# Reading an antibody interface through its substitutions

The target is the Polymer-forming cytoskeletal protein from Methanosarcinales, or possibly one domain of it.

Target sequence: METEYIKKHPASDTFIIKRRSFFDKDVILTGNVIVGAGSDFWGDLIVEGDIELGKGSIVKGSITAKNAIIGPNCNIGGNVKVTGNLVLLDGSDITGLAKAEGNMTIRPHVVARATECAGDIEIMGKTDIKSIRSGRKVIARRS

Starting antibody Fv, numbered sequentially along each chain: VH: DVQLKQSGPGLVQPSQSLSITCTVSGFTYTNYNDHWVRQSPGKGLEWLGVIWSKGNTNYNAAFISRLTISKDNSKSQVFFKMNSLQANDTGIYYCGRRVFPRYYHYWGQGTSVTVSS VL: DIQMTQTTSSLSASLGDRVTISCRASQDSEFPVNWYQQKPDGTVKLLIYYDSVLASGVPSRFSGSGSGTDYSLTISNLEQEDIATYFCQQSDVDSLTFGGGTKLEIK

Here is the predicted structure of the unmutated complex.
């Protein structure tokens, strides 16, 4: 764990990862996580709590968390699996499966091989998703 | 729906204290904090301080000597108390709740406060 | 600390116009920018969070953009109800920093 790039905010049980940080191994954090923009992860990102992944970040592995917001134009090489709700912001690219036990919000220009959730999936605007599965309903909205 | 309702007096004598209560309803998230912000004619919107759901606080350094933010989770209430008010403390005071880490911010309706000389 | 600057304090436009309001942060940071609308009656609402994400219930004629230190709010097809003051805002984990505001008026 590199303390120079990761600070903990004790009042919120949150780890703050500085923008443009680089990690060549798995990152495992036992709280909530805010990832600064343009950060680069070569392994998996395993978060016990909620995660916000800063815009333009790259994760070559997979992300697991409770709830997640994947920032604009992020690139995920593996899967994104959350036990709660998942928000995929504009232009995110997920090579693998995006899965949520709750609801999923998918904003314009998101690319994913597959999205799956137990709840509702809301899709806003144009996306490129080859497989979409919902346990409830899929709601498509124009931009 | 989430609502933040503010109560408290609108007219305060110089050197007196201001107390405002913010009551929150319709809120179901567990990771949040509550902010107080004011708007005065010369300074626009000015952050005053924050209280986390567990009670930890942080204050704008300019106000730390006279501001106390507290809360009562059983009543879903957040309390704002500022001492030693002067004319330049006249303005509109808002409570706000942020759903951390999603950066959503819900606002109270505002409390207009006039400090008369 | 980061300062947010809105150099235009007042802006006049006609109904149906496209309006862009600018905001500059004094330095690049880890934290995204929000935009708020303050109506003449003092009511404040979140319009845009995370630089560009539309808040629930906000009309699609509003959009946000920007990165680094330069951010903007765009209102397409201006309507009478858009008369308001618009604030950009950035936060760290604890504190909030607001721009000075841009008052929008209809000609």
């Amino acid at each position: 764990m590199e303390t120079e790039y990761i600070k903990k905010h004790p009042a919120s049980d949150t780890f703050i990862i500085k923008r443009r940080s680089f990690f060549d191994k798995d990152v495992i954090l036992t709280g909530n996580v805010i990832v600064g923009a343009g950060s680069d992860f070569w392994g998996d990102l395993i978060v016990e709590g909620d995660i916000e992944l800063g815009k333009g970040s790259i994760v070559k592995g997979s992300i697991t968390a409770k709830n997640a917001i994947i920032g604009p134009n992020c690139n995920i090489g593996g899967n994104v699996k959350v036990t709660g709700n998942l928000v995929l912001l504009d232009g995110s690219d997920i090579t693998g499966l995006a899965k949520a036990e709750g609801n999923m919000t998918i904003r314009p220009h998101v690319v994913a091989r597959a999205t799956e959730c137990a709840g509702d999936i809301e899709i806003m605007g144009k996306t490129d998703i080859k497989s979409i599965r919902s346990g409830r309903k899929v709601i498509a909205r124009r931009s | 729906d989430v609502q933040l309702k503010q109560s408290g007096p609108g007219l305060v004598q110089p050197s007196q204290s201001l107390s405002i209560t913010c009551t929150v309803s319709g809120f179901t998230y567990t990771n949040y904090n509550d902010h107080w912000v004011r708007q005065s004619p010369g300074k626009g919107l000015e952050w005053l301080g924050v209280i986390w759901s567990k009670g930890n606080t942080n204050y704008n350094a300019a106000f730390i000597s006279r501001l106390t933010i507290s809360k009562d989770n059983s009543k879903s209430q957040v309390f704002f108390k500022m001492n030693s008010l002067q004319a330049n403390d006249t303005g509109i005071y808002y409570c706000g709740r942020r759903v951390f880490p999603r950066y959503y911010h819900y606002w109270g309706q505002g409390t207009s406060v006039t400090v008369s000389s | 600390d980061i300062q947010m600057t809105q150099t235009t304090s007042s802006l006049s436009a006609s109904l149906g116009d496209r309006v862009t309001i600018s905001c500059r942060a004094s330095q690049d940071s880890e934290f995204p920018v929000n935009w708020y609308q303050q109506k003449p009656d003092g009511t404040v609402k979140l319009l845009i969070y995370y630089d560009s994400v539309l808040a629930s219930g906000v009309p699609s004629r509003f959009s946000g953009s920007g990165s680094g230190t330069d951010y903007s709010l765009t209102i397409s097809n201006l309507e009478q109800e858009d008369i308001a003051t618009y604030f950009c805002q950035q936060s760290d984990v604890d504190s909030l920093t607001f721009g000075g505001g841009t008052k929008l008026e209809i000609k």

All structures and binding effects here come from computational prediction, not from laboratory measurement.

## Heavy N to G at position 31, light D to H at position 94

Problem: Heavy N31 grazes target N32 and D50, while light D94 hydrogen-bonds to target H9. With glycine and histidine in their places, how does binding compare with the reference, the best design so far (initially the starting antibody)?

Solution: Predicted binding is weaker. Glycine makes no lasting contact, histidine only brushes target H9 and A11, and the antibody shifts. The lost hydrogen bond may matter, but either substitution could be responsible.

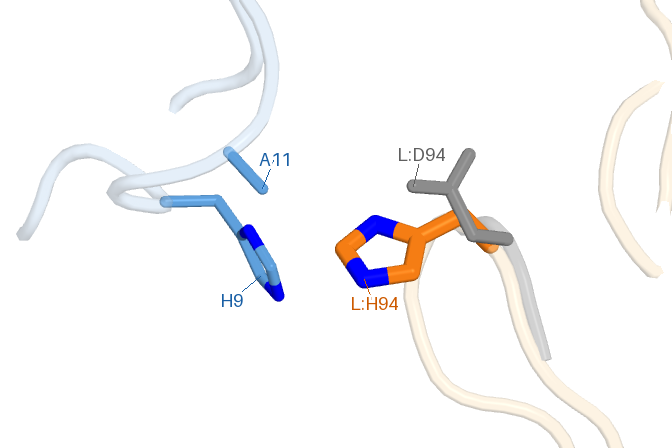
Light D to H at position 94 near target H9 and A11, with the old side chain overlaid in gray, the new in orange and the target in blue. These views use one predicted model apiece and draw its polar contacts as dashes; a bond that most other predictions lack is treated as absent in the text.

## Heavy P to N at position 101, light D to Q at position 94

Problem: Heavy P101 rests against target I34, D50 and E52; light D94 bonds to target H9. Do asparagine and glutamine leave binding intact?

Solution: Yes, predicted binding is essentially untouched, and the reference stays. Asparagine makes only faint contacts, while glutamine still lies against target H9. The antibody shifts, and a new salt bridge from heavy R102 to target E52 may offset the losses.

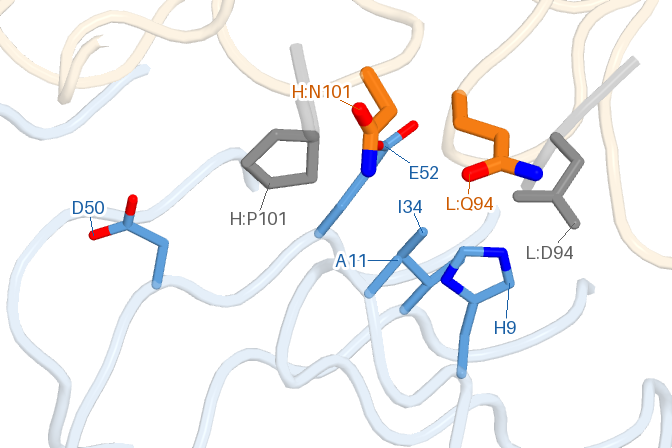
Heavy P to N at position 101 and light D to Q at position 94, with target H9, I34, D50 and E52.

## Light Y to W at position 50, light D to W at position 51

Problem: In CDR-L2, light Y50 touches target P72 and L89 and hydrogen-bonds to the target L53 backbone. Light D51 forms a salt bridge with target K55. Would two tryptophans tighten or loosen the grip?

Solution: Loosen it, the prediction says. Light W50 lies against target E52, I69 and L89, but light W51 finds no steady partner. Losing the charge pair is a plausible cause.

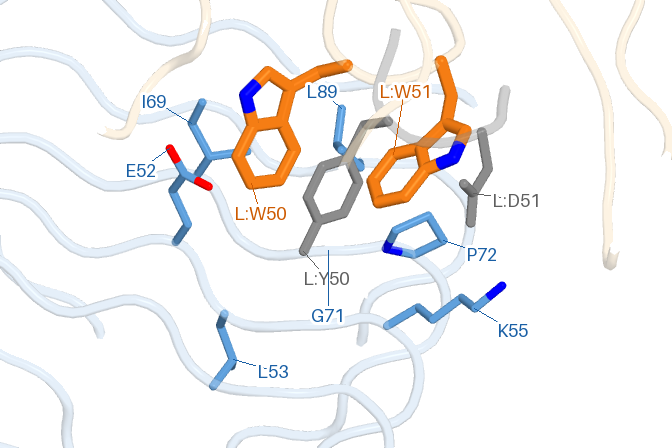
Light Y to W at position 50 and D to W at position 51, with target E52, K55, I69 and L89.

## Heavy W to N at position 52

Problem: Heavy W52, in CDR-H2, leans on target S12. If the asparagine variant were built, would it beat the reference?

Solution: Probably not; it is expected to fall short. Asparagine loses hold of the target, and CDR-H3 gives up contacts with target I34, D50 and I69. A small polar group may fill this space poorly.

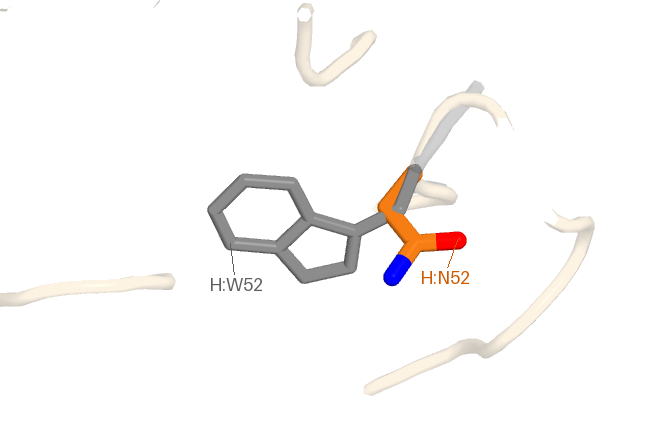
Heavy W to N at position 52, overlaid, with no target residue close enough to draw.

## Heavy W to L at position 52

Problem: The same tryptophan, against target S12, now becomes leucine. How does this variant compare with the reference?

Solution: It is predicted to bind more tightly and becomes the reference. Leucine only skims target A11 and S12, while heavy F100 gains contact with target E52 and heavy Y103 with target I69. A compact hydrophobic residue may let neighbouring loops settle better.

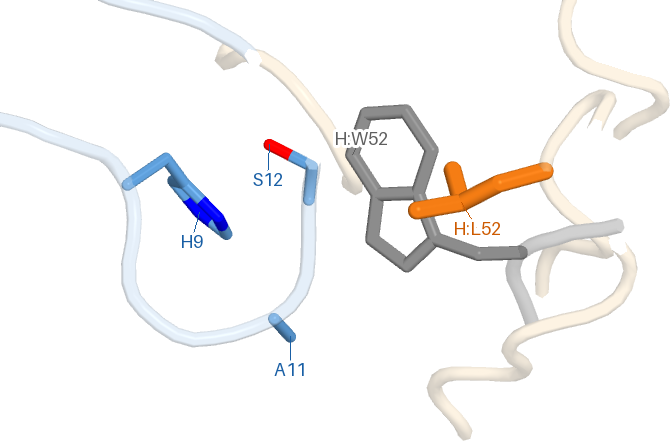
Heavy W to L at position 52, with target H9, A11 and S12.

## Heavy F to R at position 100, light V to F at position 53

Problem: Heavy F100 lies against target D50 and E52, and light V53 against target L89. Do arginine and phenylalanine leave binding intact?

Solution: No, they impair predicted binding. Arginine forms a salt bridge with target D50, and phenylalanine reaches target P72 and D90. However, the antibody shifts, bringing heavy K54 near target K66, and repulsion between these lysines may help outweigh the gains.

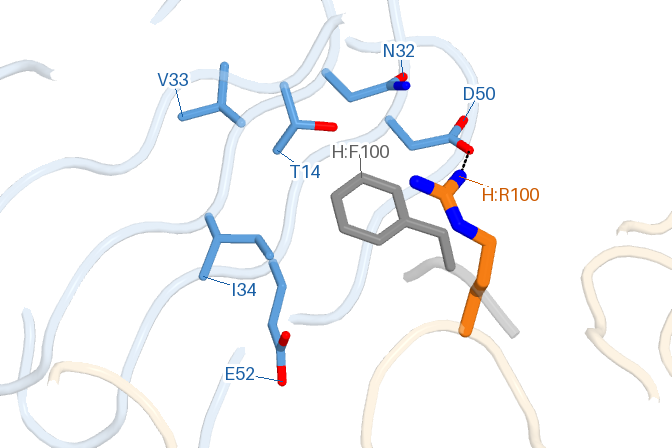
Heavy F to R at position 100, with target N32, I34, D50 and E52.

## Light E to G at position 30, light D to Y at position 51

Problem: Light E30 touches target I16 and K18 and holds target R19 by a salt bridge and a backbone hydrogen bond. Light D51 pairs with target K55. Would glycine and tyrosine tighten or loosen the grip?

Solution: Loosen it, by a large predicted margin. Glycine scarcely reaches target R19, and tyrosine touches target K55 without balancing its charge. Removing both salt bridges probably explains the drop.

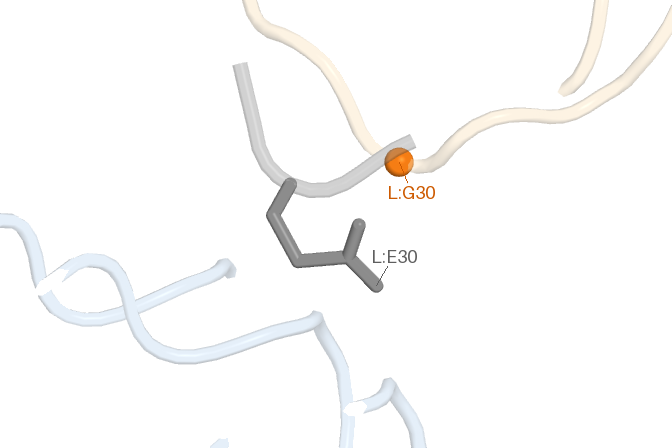
Light E to G at position 30, overlaid, with no target residue near enough to show.

## Heavy F to Y at position 100, light D to E at position 94

Problem: Heavy F100 contacts target D50 and E52; light D94 hydrogen-bonds to target H9. Would a variant built with tyrosine and glutamate beat the reference?

Solution: Probably not; its computed binding falls short. Tyrosine has no stable contact, and glutamate leaves target H9 to graze target A11 and S12. Even an added hydroxyl or methylene can apparently disturb the fit.

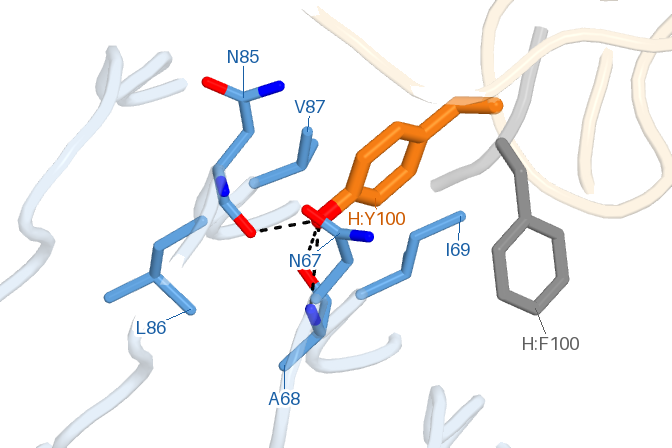
Heavy F to Y at position 100, overlaid, with target N67, I69, N85 and V87.

## Heavy Y to I at position 103

Problem: Heavy Y103, in CDR-H3, hydrogen-bonds to target E52 and touches target I69. How does an isoleucine variant compare?

Solution: It is predicted to bind about as well as the reference, which stays. Isoleucine keeps the nonpolar contact with target I69. Light Y50 takes over bonding to target E52, which may compensate for the missing hydroxyl.

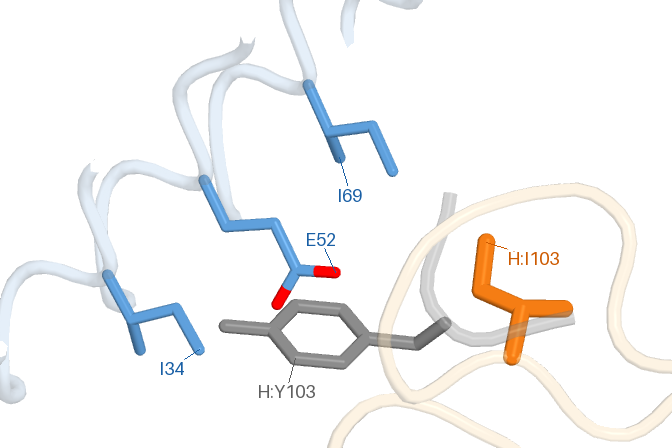
Heavy Y to I at position 103, with target I34, E52 and I69.

## Heavy R to G at position 102, heavy H to G at position 105

Problem: Neither of these CDR-H3 residues steadily touches the target in the reference. Do two glycines leave binding intact?

Solution: Yes, and predicted binding improves, making this the reference. The heavy G102 backbone hydrogen-bonds to target E52, as does light Y50, while heavy G105 stays out of contact. Added flexibility may help the loop approach, though neither glycine can be credited alone.

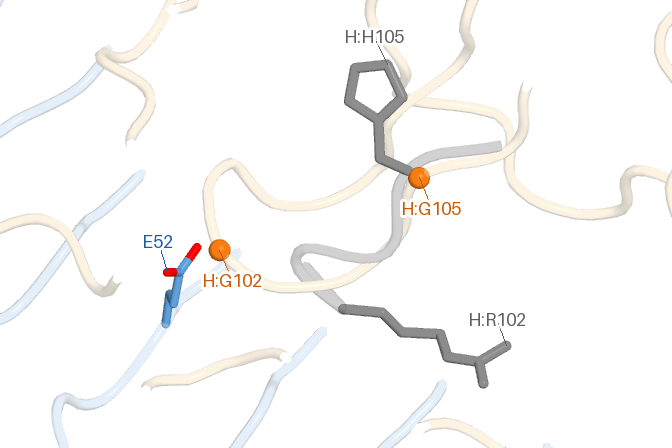
Heavy R to G at position 102 and H to G at position 105, overlaid, with target E52.

## Light F to Y at position 31

Problem: Light F31, in CDR-L1, sits against target I34. Would tyrosine tighten or loosen the grip?

Solution: Loosen it, according to the model. Tyrosine only brushes target H9, I16 and I34. Its polar hydroxyl probably suits the two isoleucines poorly.

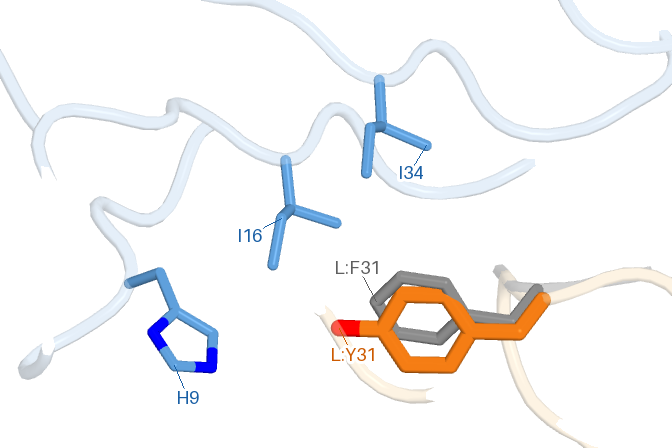
Light F to Y at position 31, with target H9, I16 and I34.

## Heavy Y to S at position 29, light D to F at position 51

Problem: Heavy Y29 touches target N85, and light D51 pairs with target K55. Would a variant with serine and phenylalanine beat the reference?

Solution: Probably not; it is predicted to fall far short. Serine loses contact, and phenylalanine lies against target K55 without a salt bridge. Light Y50 also leaves target P72. The missing charge is again suspect, although the serine may contribute.

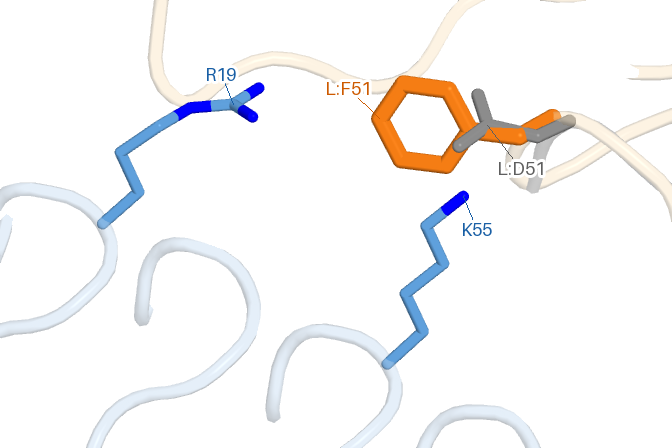
Light D to F at position 51, with target R19 and K55.

## Light Y to F at position 50

Problem: Light Y50 now hydrogen-bonds to target E52 and covers target I69, G71, P72 and L89. How does the phenylalanine variant compare with the reference?

Solution: Its modelled binding is tighter, and it becomes the reference. The ring gives up target E52, keeps the other contacts and adds target G54. This largely nonpolar patch seems to prefer a plain ring, perhaps because burying the hydroxyl costs more than its bond repays.

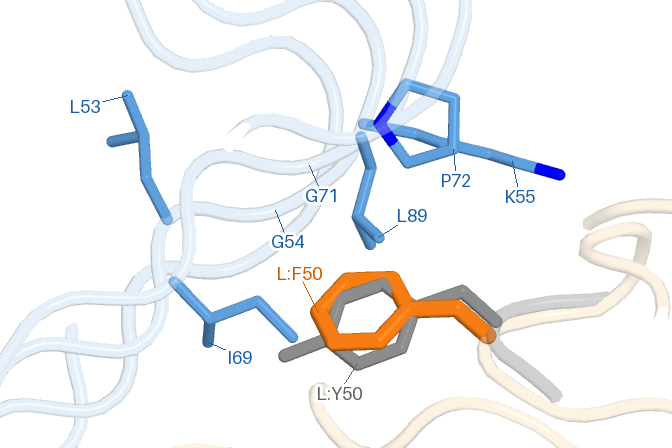
Light Y to F at position 50, with target G54, I69, G71, P72 and L89.

## Light V to P at position 93, light D to S at position 94

Problem: In CDR-L3, light V93 rests on target H9 and T14, while light D94 now only grazes target H9 and A11. Do proline and serine leave binding intact?

Solution: No, predicted binding suffers badly. Proline contacts target H9 and I34, and serine grazes the same residues as the aspartate. These modest contact changes do not explain so large a loss.

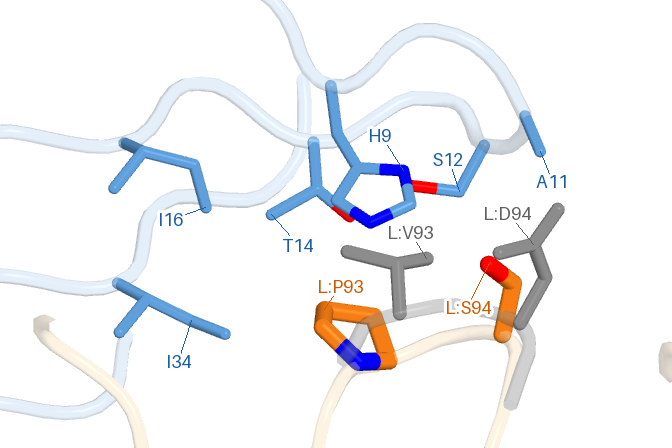
Light V to P at position 93 and D to S at position 94, with target H9, A11, T14 and I34.

## Light V to H at position 93

Problem: Light V93, against target H9 and T14, now changes alone. Would histidine tighten or loosen the grip?

Solution: Loosen it greatly, in the prediction. Histidine hydrogen-bonds to target T14 and touches target I34, but leaves target H9, and light L54 loses its backbone bond to target R107. The site may need valine's compact, branched shape.

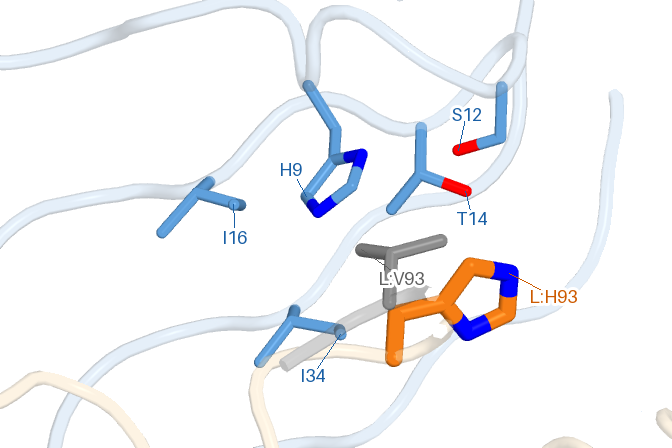
Light V to H at position 93, with target H9, T14 and I34.

## Light D to T at position 51

Problem: Light D51 still forms its salt bridge with target K55. If the threonine variant were built, would it beat the reference?

Solution: Probably not; it is expected to bind more weakly. Threonine makes no lasting contact. Because it is similar in size but neutral, this lone substitution points to the charge as what matters.

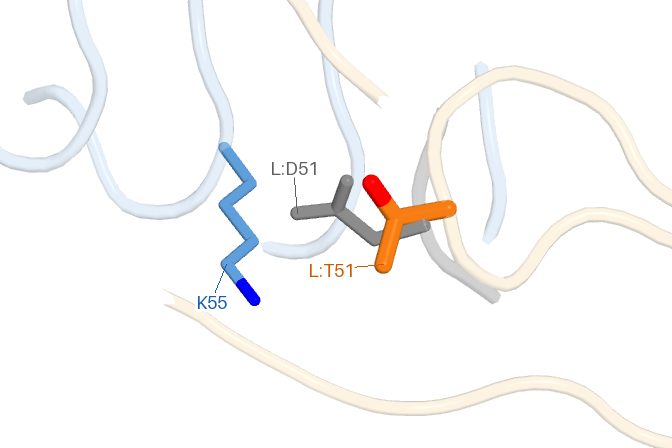
Light D to T at position 51, with target K55.

## The resulting antibody

The best design overall carries heavy W to L at position 52, heavy R to G at position 102, heavy H to G at position 105 and light Y to F at position 50. It is predicted to bind far better than the start, with a confidently modelled interface.

Final sequence: VH: DVQLKQSGPGLVQPSQSLSITCTVSGFTYTNYNDHWVRQSPGKGLEWLGVILSKGNTNYNAAFISRLTISKDNSKSQVFFKMNSLQANDTGIYYCGRRVFPGYYGYWGQGTSVTVSS VL: DIQMTQTTSSLSASLGDRVTISCRASQDSEFPVNWYQQKPDGTVKLLIYFDSVLASGVPSRFSGSGSGTDYSLTISNLEQEDIATYFCQQSDVDSLTFGGGTKLEIK

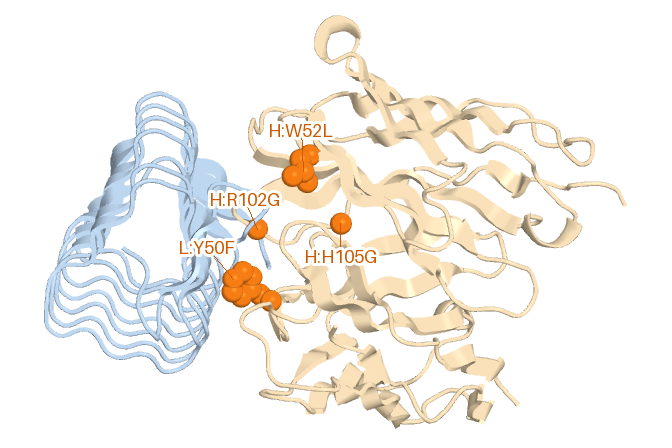
The final complex, with the target pale blue, the antibody pale orange and the substituted side chains as orange spheres.

## What does this target want from a binder?

The predictions favor acidic side chains facing the target's basic ones: light D51 at target K55, and light D28 and E30 around target R19. The evidence is strongest for light D51, since every design replacing it fares worse.

They also favor well-fitted nonpolar side chains: light F50 over target I69, P72 and L89, light F31 against target I16 and I34, and light V93 beside target H9 and T14. On the heavy chain, leucine is preferred at position 52, and glycines at 102 and 105 help as a pair, with the loop's backbone bonding to target E52.

The predictions discourage neutralizing light position 51, adding hydroxyls to the rings at light 31 and 50, and placing histidine at light 93 or asparagine at heavy 52. Replacing heavy F100 also looks risky, though it only ever changes alongside another residue. A new hydrogen bond or salt bridge does not by itself promise tighter predicted binding.